# Shaping a minibinder for a bacterial arsenite methyltransferase

The target, a bacterial arsenite methyltransferase: MAGFFNPEDIIKELELREDMSAAEFGSGAGIFAILLAKKLRLGKVYGLDIQEEKLSSLKNRAALEKVLNIETILCDLEAVKGSALPNNSIDVILICNVLFQAENKSAIIIEAKRVVKPGGQVLIIDWKDGASFGPKEGKISPEQVKKIAMEAGLTLKKEIDAGSYHYGLLFTE

The starting binder, a minibinder of 78 residues: GEEEEEEIAERLRRVAERWREIRESKNEEAEAKFLAELAEAVGVDLMEVWEMLWDLARGFYELLSPRTRRALARMAVR

Structure prediction before any mutation:
């Protein structure tokens, strides 16, 4: 896909069952959280963000779209056990456009590894180096993300098409 | 007032239409420029602007603050 990715196409790259749990690390206004919650009708989605305003936006979006299975968590993902989620508790973790703005990028990936269930999925999407669009500072290369994730114990399953400005890396635990 | 709100809503529809045209053209330079200009006009990051456009394309204007709606609407006049 050219240009900015389509969130629905991104979600299709995940192996989802209706009873799974999911977490979006750095949910923002919650586009992915909403899409996941609609697929996981019998499960639950956690939207995690350090900014209360972002979580309020997610709650408003969920209410407007009549989505009932989202829980928000105000937290610092760079802190040790920063998500407040239990070990091995989440089937699918999505981290989109978070690492570029984080100081301790590895802490966020390590937290995802701690929280994801055995056999679960971690999808990381962030800005490409050299793209014609995106932040000017803070980017992390897909090679560095792979290194951190694999050292934490995740296995790269595939690289996904996340448009012209982003890379996408799907890991399994 | 009510007339001003209707004019703002019409301008927001034009912003969403412009976004759709840019995406359909597959002109990445135009897309990048459009997103960057909107991000600066509203004072938010690039992902937030993209989320606002996704909401506007679906007609969910109420997800944006009145200040944000006015800032985006000013971009439609240009």

The site on the target combines loops bearing the aromatic residues F4, F133 and Y165 with helices that present hydrophobic P7, I31 and L64 and charged K54, R61 and E65. The binder's second helix meets the aromatic loops, its third reaches from target F133 across to the charged residues, and the loop that follows lies against target L64.

All the structures and binding effects we discuss are computed, and none is measured. Each trial makes a mutation in the working design, meaning the best binder so far.

## Trial 1: E62Q

Does binding survive E62Q intact?

Prediction: Yes, it stays about the same.

Binder E62 sits in a loop and rests against target L64, which the glutamine only grazes. The glutamate has no salt bridge to lose, which may be why its charge is dispensable. With no clear gain, we keep E62.

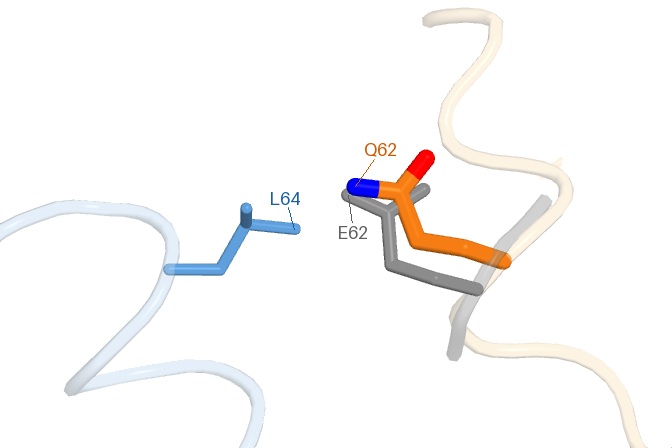
E62Q beside target L64, with the old side chain gray, the new one orange and the target blue. Throughout, dashed lines are the polar contacts of just the one model drawn; some don't hold up in repeat predictions, and the text doesn't count them.

## Trial 2: D55W

Can you tell me whether D55W improves or worsens binding?

Prediction: Neither; it looks neutral.

Binder D55, in helix 3, forms a salt bridge with target R61. Tryptophan gives that up, but hydrogen-bonds to the backbone of target A29 and lies against I31, I34 and R61. Binder R58 also switches its salt bridge from target E65 to E8. Gains and losses seem to cancel, and D55 stays.

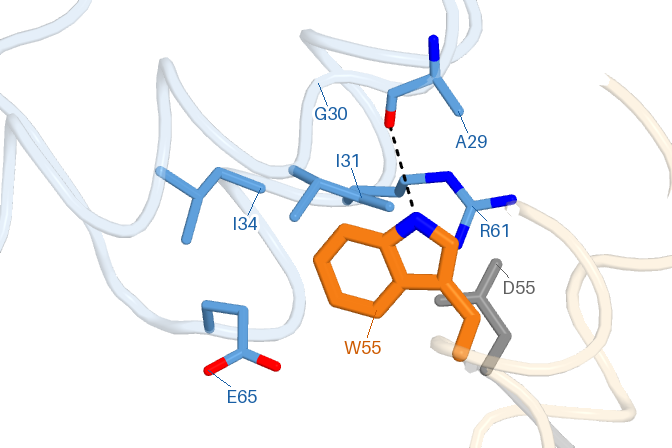
D55W with target A29, I31, I34, R61 and E65.

## Trial 3: D55Q

Would the D55Q variant bind better or worse than the working design?

Prediction: Worse.

Glutamine also gives up the salt bridge, and it only brushes target A29, S57 and R61. It probably suffers because it offers none of tryptophan's compensating packing. We keep D55.

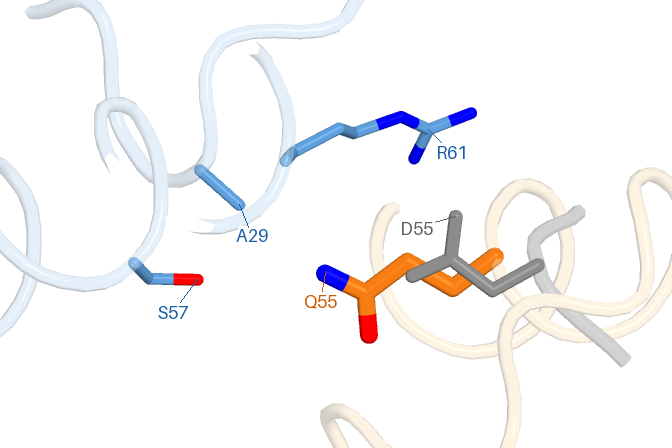
D55Q with target A29, S57 and R61.

## Trial 4: E31K

Does E31K favour binding or disfavour it?

Prediction: It disfavours it.

From helix 2, binder E31 hydrogen-bonds to the backbone of target F4 and to Y165, against which it also packs. The lysine variant cannot be placed on the target with confidence, so its contacts are unknown. A likely problem is that lysine's side chain cannot accept hydrogen bonds as a carboxylate does. E31 stays.

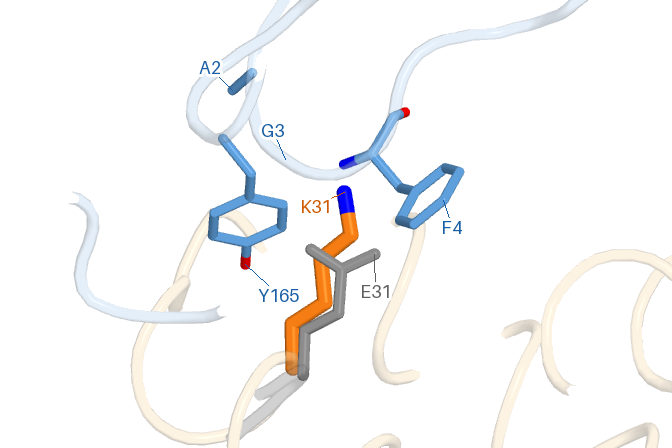
E31K laid onto the working design's pose, with target A2, G3, F4 and Y165.

## Trial 5: L46Y

Help me check this one: is the L46Y version a better binder than the working design?

Prediction: No, they are on par.

Binder L46, in helix 3, touches target F133 and G134. Tyrosine keeps both and reaches target W127 and P135 too, yet the broader contact brings no evident benefit. The working design is unchanged.

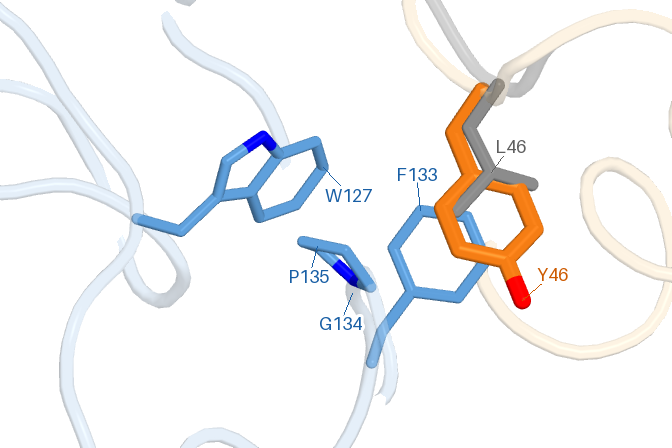
L46Y with target W127, F133, G134 and P135.

## Trial 6: L46A

Does binding survive L46A intact?

Prediction: Yes, and it improves.

Alanine keeps leucine's contact with target F133 and trades G134 for W127. Binder E28 and L35 now pack against target Y165, although some other contacts go, including that of binder W50 with target I31. A small, helix-friendly residue may let the surrounding surfaces settle together more comfortably. L46A enters the working design.

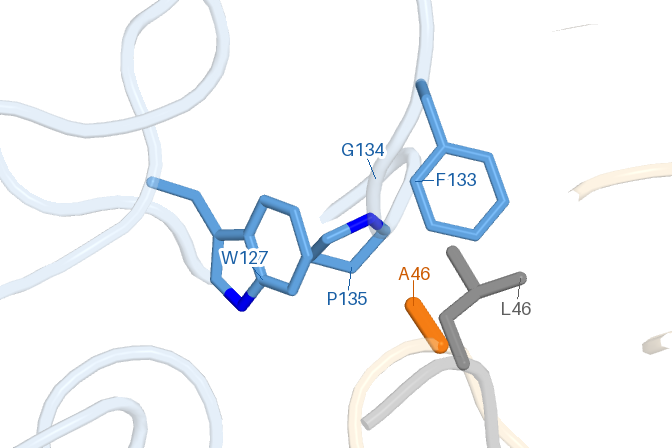
L46A with target W127, F133, G134 and P135.

## Trial 7: E48P

Can you tell me whether E48P improves or worsens binding?

Prediction: It worsens it.

Binder E48, in helix 3, pairs with the positive charge of target K54, whereas proline makes no lasting contact. Farther away, binder E31 loses its hydrogen bond to target Y165. Both the missing salt bridge and proline's constrained backbone could contribute. We keep E48.

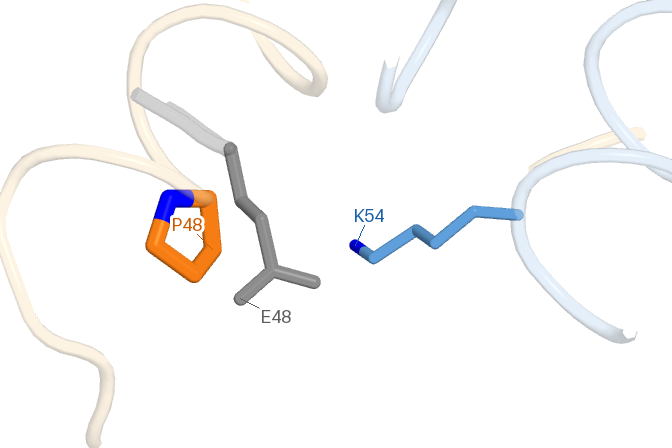
E48P with target K54.

## Trial 8: D55E

Would the D55E variant bind better or worse than the working design?

Prediction: Worse than the working design.

Glutamate preserves the salt bridge to target R61, so the contacts give no clear explanation. Perhaps the longer, more flexible side chain costs more to hold in place, without adding packing as tryptophan does. Charge alone seems insufficient here, and D55 stays.

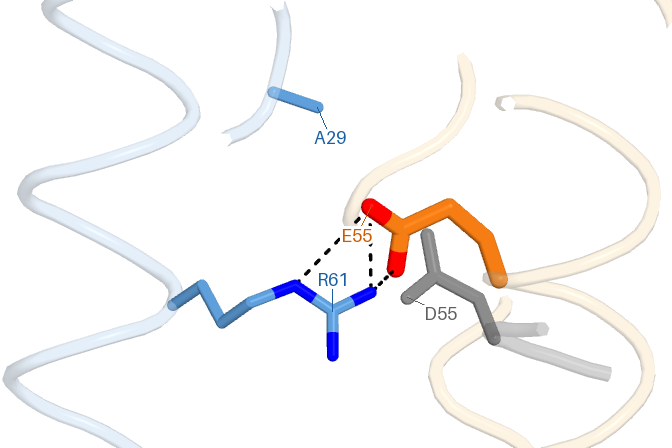
D55E with target A29 and R61.

## Trial 9: A32K

Does A32K favour binding or disfavour it?

Prediction: It disfavours it.

Binder A32, in helix 2, sits against target S132. Lysine adds a hydrogen bond to that residue's backbone and reaches target F133. However, binder R23 loses its hydrogen bond to the backbone of target F4, and binder E28 stops packing against target S164 and Y165. The long side chain may disturb more than it adds. We keep A32.

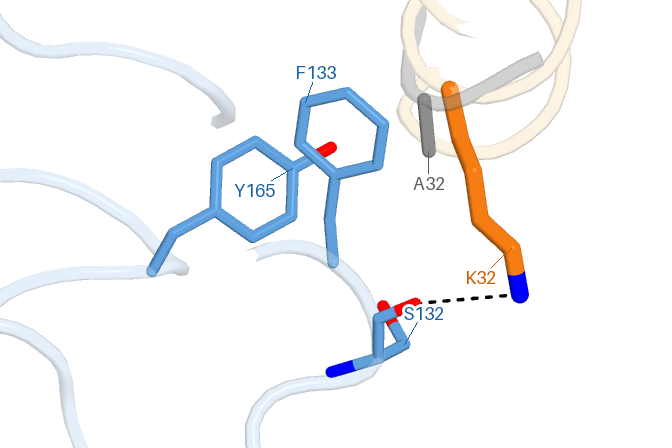
A32K with target S132, F133 and Y165.

## Trial 10: L35F

I would welcome your view: is the L35F version a better binder than the working design?

Prediction: No, it is a poorer one.

Binder L35, in helix 2, nestles against target F133 and Y165. Phenylalanine keeps both and adds target F4, so the contacts do not explain the decline. A rigid ring may fit among these aromatics less easily than leucine. L35 stays.

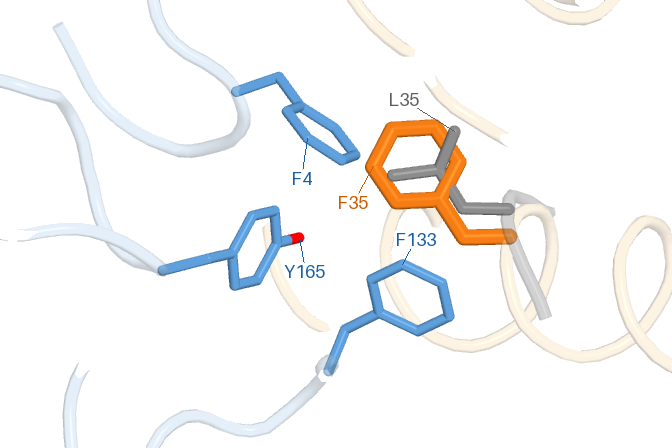
L35F with target F4, F133 and Y165.

## Trial 11: M47Y

Does binding come through M47Y intact?

Prediction: Yes, and it improves.

Binder M47, in helix 3, touches target N97. Tyrosine holds that contact and extends to target F4, while binder A36 comes against target F133. Bringing an aromatic ring up to another buries hydrophobic surface, a plausible source of the gain. M47Y joins L46A in the working design.

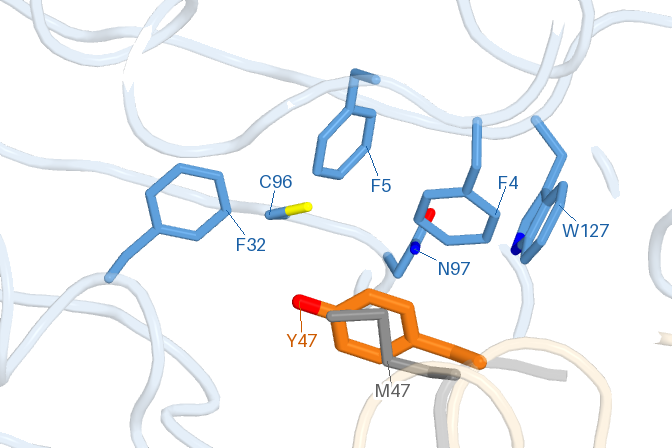
M47Y with target F4, N97 and their neighbours.

## Trial 12: A46P

Can you say whether A46P improves or worsens binding?

Prediction: It worsens it.

Binder A46 now touches target W127, F133 and G134, and proline adds P135. Among other shifts, binder Y47 exchanges target F4 for F100, and binder E28 and A32 lose contacts with target Y165. Since leucine and tyrosine fare alike here, size is probably only part of the story, and proline's rigid backbone may reposition the helix. We keep A46.

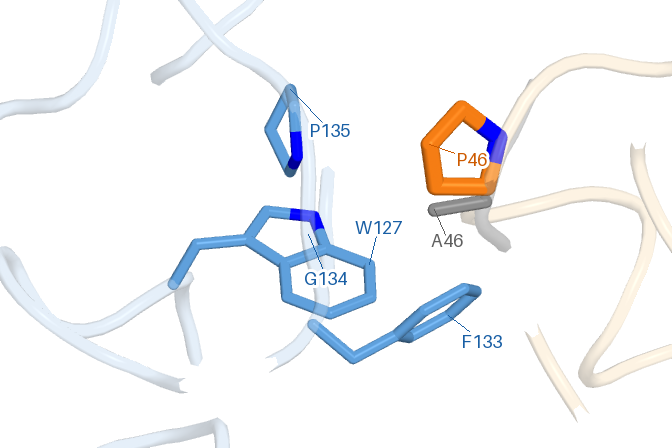
A46P with target W127, F133, G134 and P135.

## Trial 13: A36L

Would the A36L variant bind better or worse than the working design?

Prediction: Worse.

At this helix 2 position, alanine and leucine both touch target F133. Leucine finds no new partner, and the backbone hydrogen bond between binder A32 and target Y165 disappears. The extra bulk may nudge the helix away from the target's loops. A36 stays.

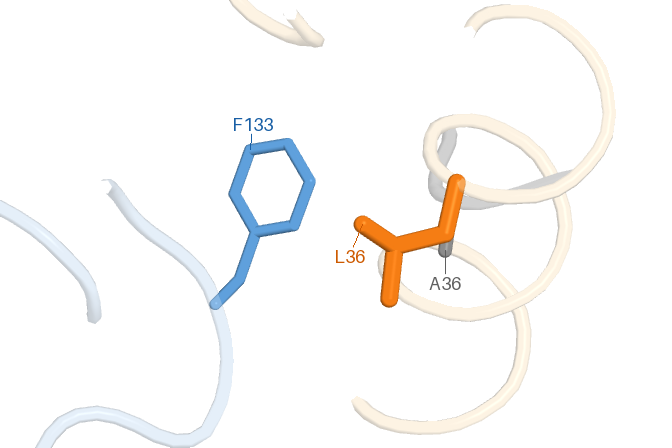
A36L with target F133.

## Trial 14: W50F

Does W50F favour binding or disfavour it?

Prediction: It favours it.

Binder W50, in helix 3, lies against target F4 and P7. Phenylalanine keeps both and recovers the contact with target I31, while binder E28 gains a hydrogen bond to target S132. The smaller ring appears to suit this hydrophobic patch better. We carry W50F forward.

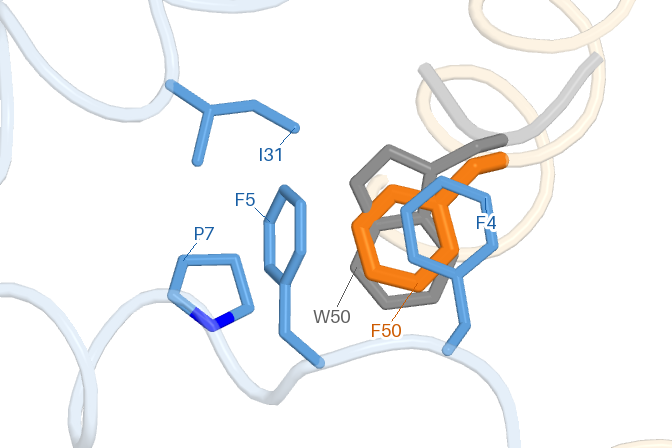
W50F with target F4, F5, P7 and I31.

## Trial 15: W19F

Check this with me: is the W19F version a better binder than the working design?

Prediction: No, it is a poorer one.

Neither side chain at this helix 1 position holds a contact with the target, so the effect is presumably indirect. Binder R23, A46 and V49 lose their packing against target F4, G134 and F133, respectively. Tryptophan may help support the binder's own fold, and we keep it.

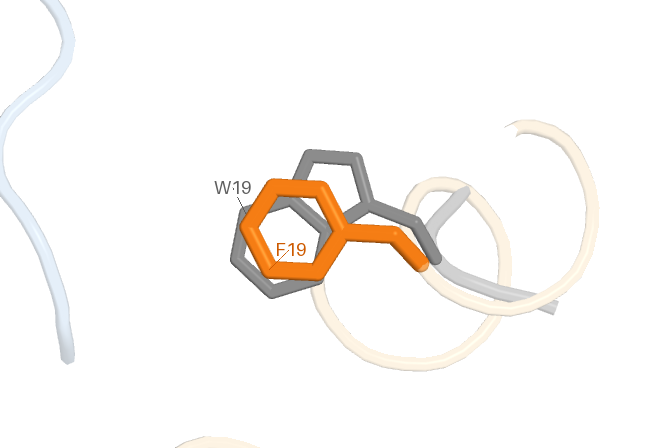
W19F, with no target residue close enough to be drawn.

## Trial 16: R23V

Does binding survive R23V intact?

Prediction: No, it weakens.

From helix 1, binder R23 rests on target F4 and hydrogen-bonds to its backbone. Valine makes no stable contact, probably because it is too short, and its side chain cannot donate a hydrogen bond. Binder E28, A32 and A36 lose contacts too. R23 stays.

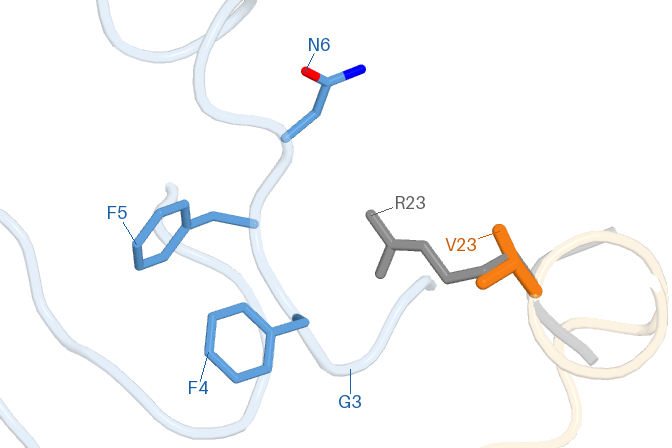
R23V with target G3, F4, F5 and N6.

## What this target wants

The best design overall carries L46A, M47Y and W50F. It is predicted to bind far better than the starting binder, and its interface is modelled with confidence.

Its sequence: GEEEEEEIAERLRRVAERWREIRESKNEEAEAKFLAELAEAVGVDAYEVFEMLWDLARGFYELLSPRTRRALARMAVR

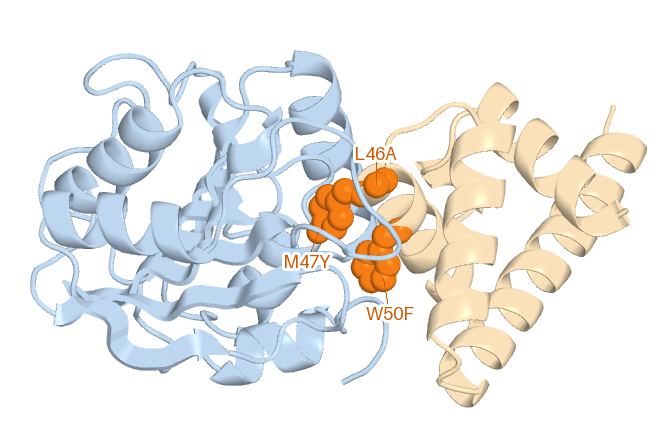
The final complex, with the target pale blue, the binder pale orange and the mutated side chains A46, Y47 and F50 as orange spheres.

The predictions favour a close hydrophobic fit around the target's aromatic loops. On binder helix 3, that means tyrosine at 47 against target F4, phenylalanine at 50 against target F4, P7 and I31, and a small alanine at 46 beside target W127 and F133. On helix 2, they favour keeping alanine at 32 and 36 and leucine at 35.

Around this core, the predictions favour polar side chains with the appropriate reach and charge: binder R23 and E31 for the backbone of target F4, binder E48 for target K54, and binder D55 for target R61. Tryptophan is a comparable alternative at 55, whereas glutamine and glutamate fall short. Binder position 62 tolerates glutamine, and W19 is worth keeping despite lying away from the contact surface.

The changes to avoid, by these predictions, are proline at 46 or 48, charge reversal at 31, a short side chain at 23 and added bulk at 32, 35 or 36. A side chain that touches more of the target need not improve predicted binding, so always ask what happens to the rest of the interface.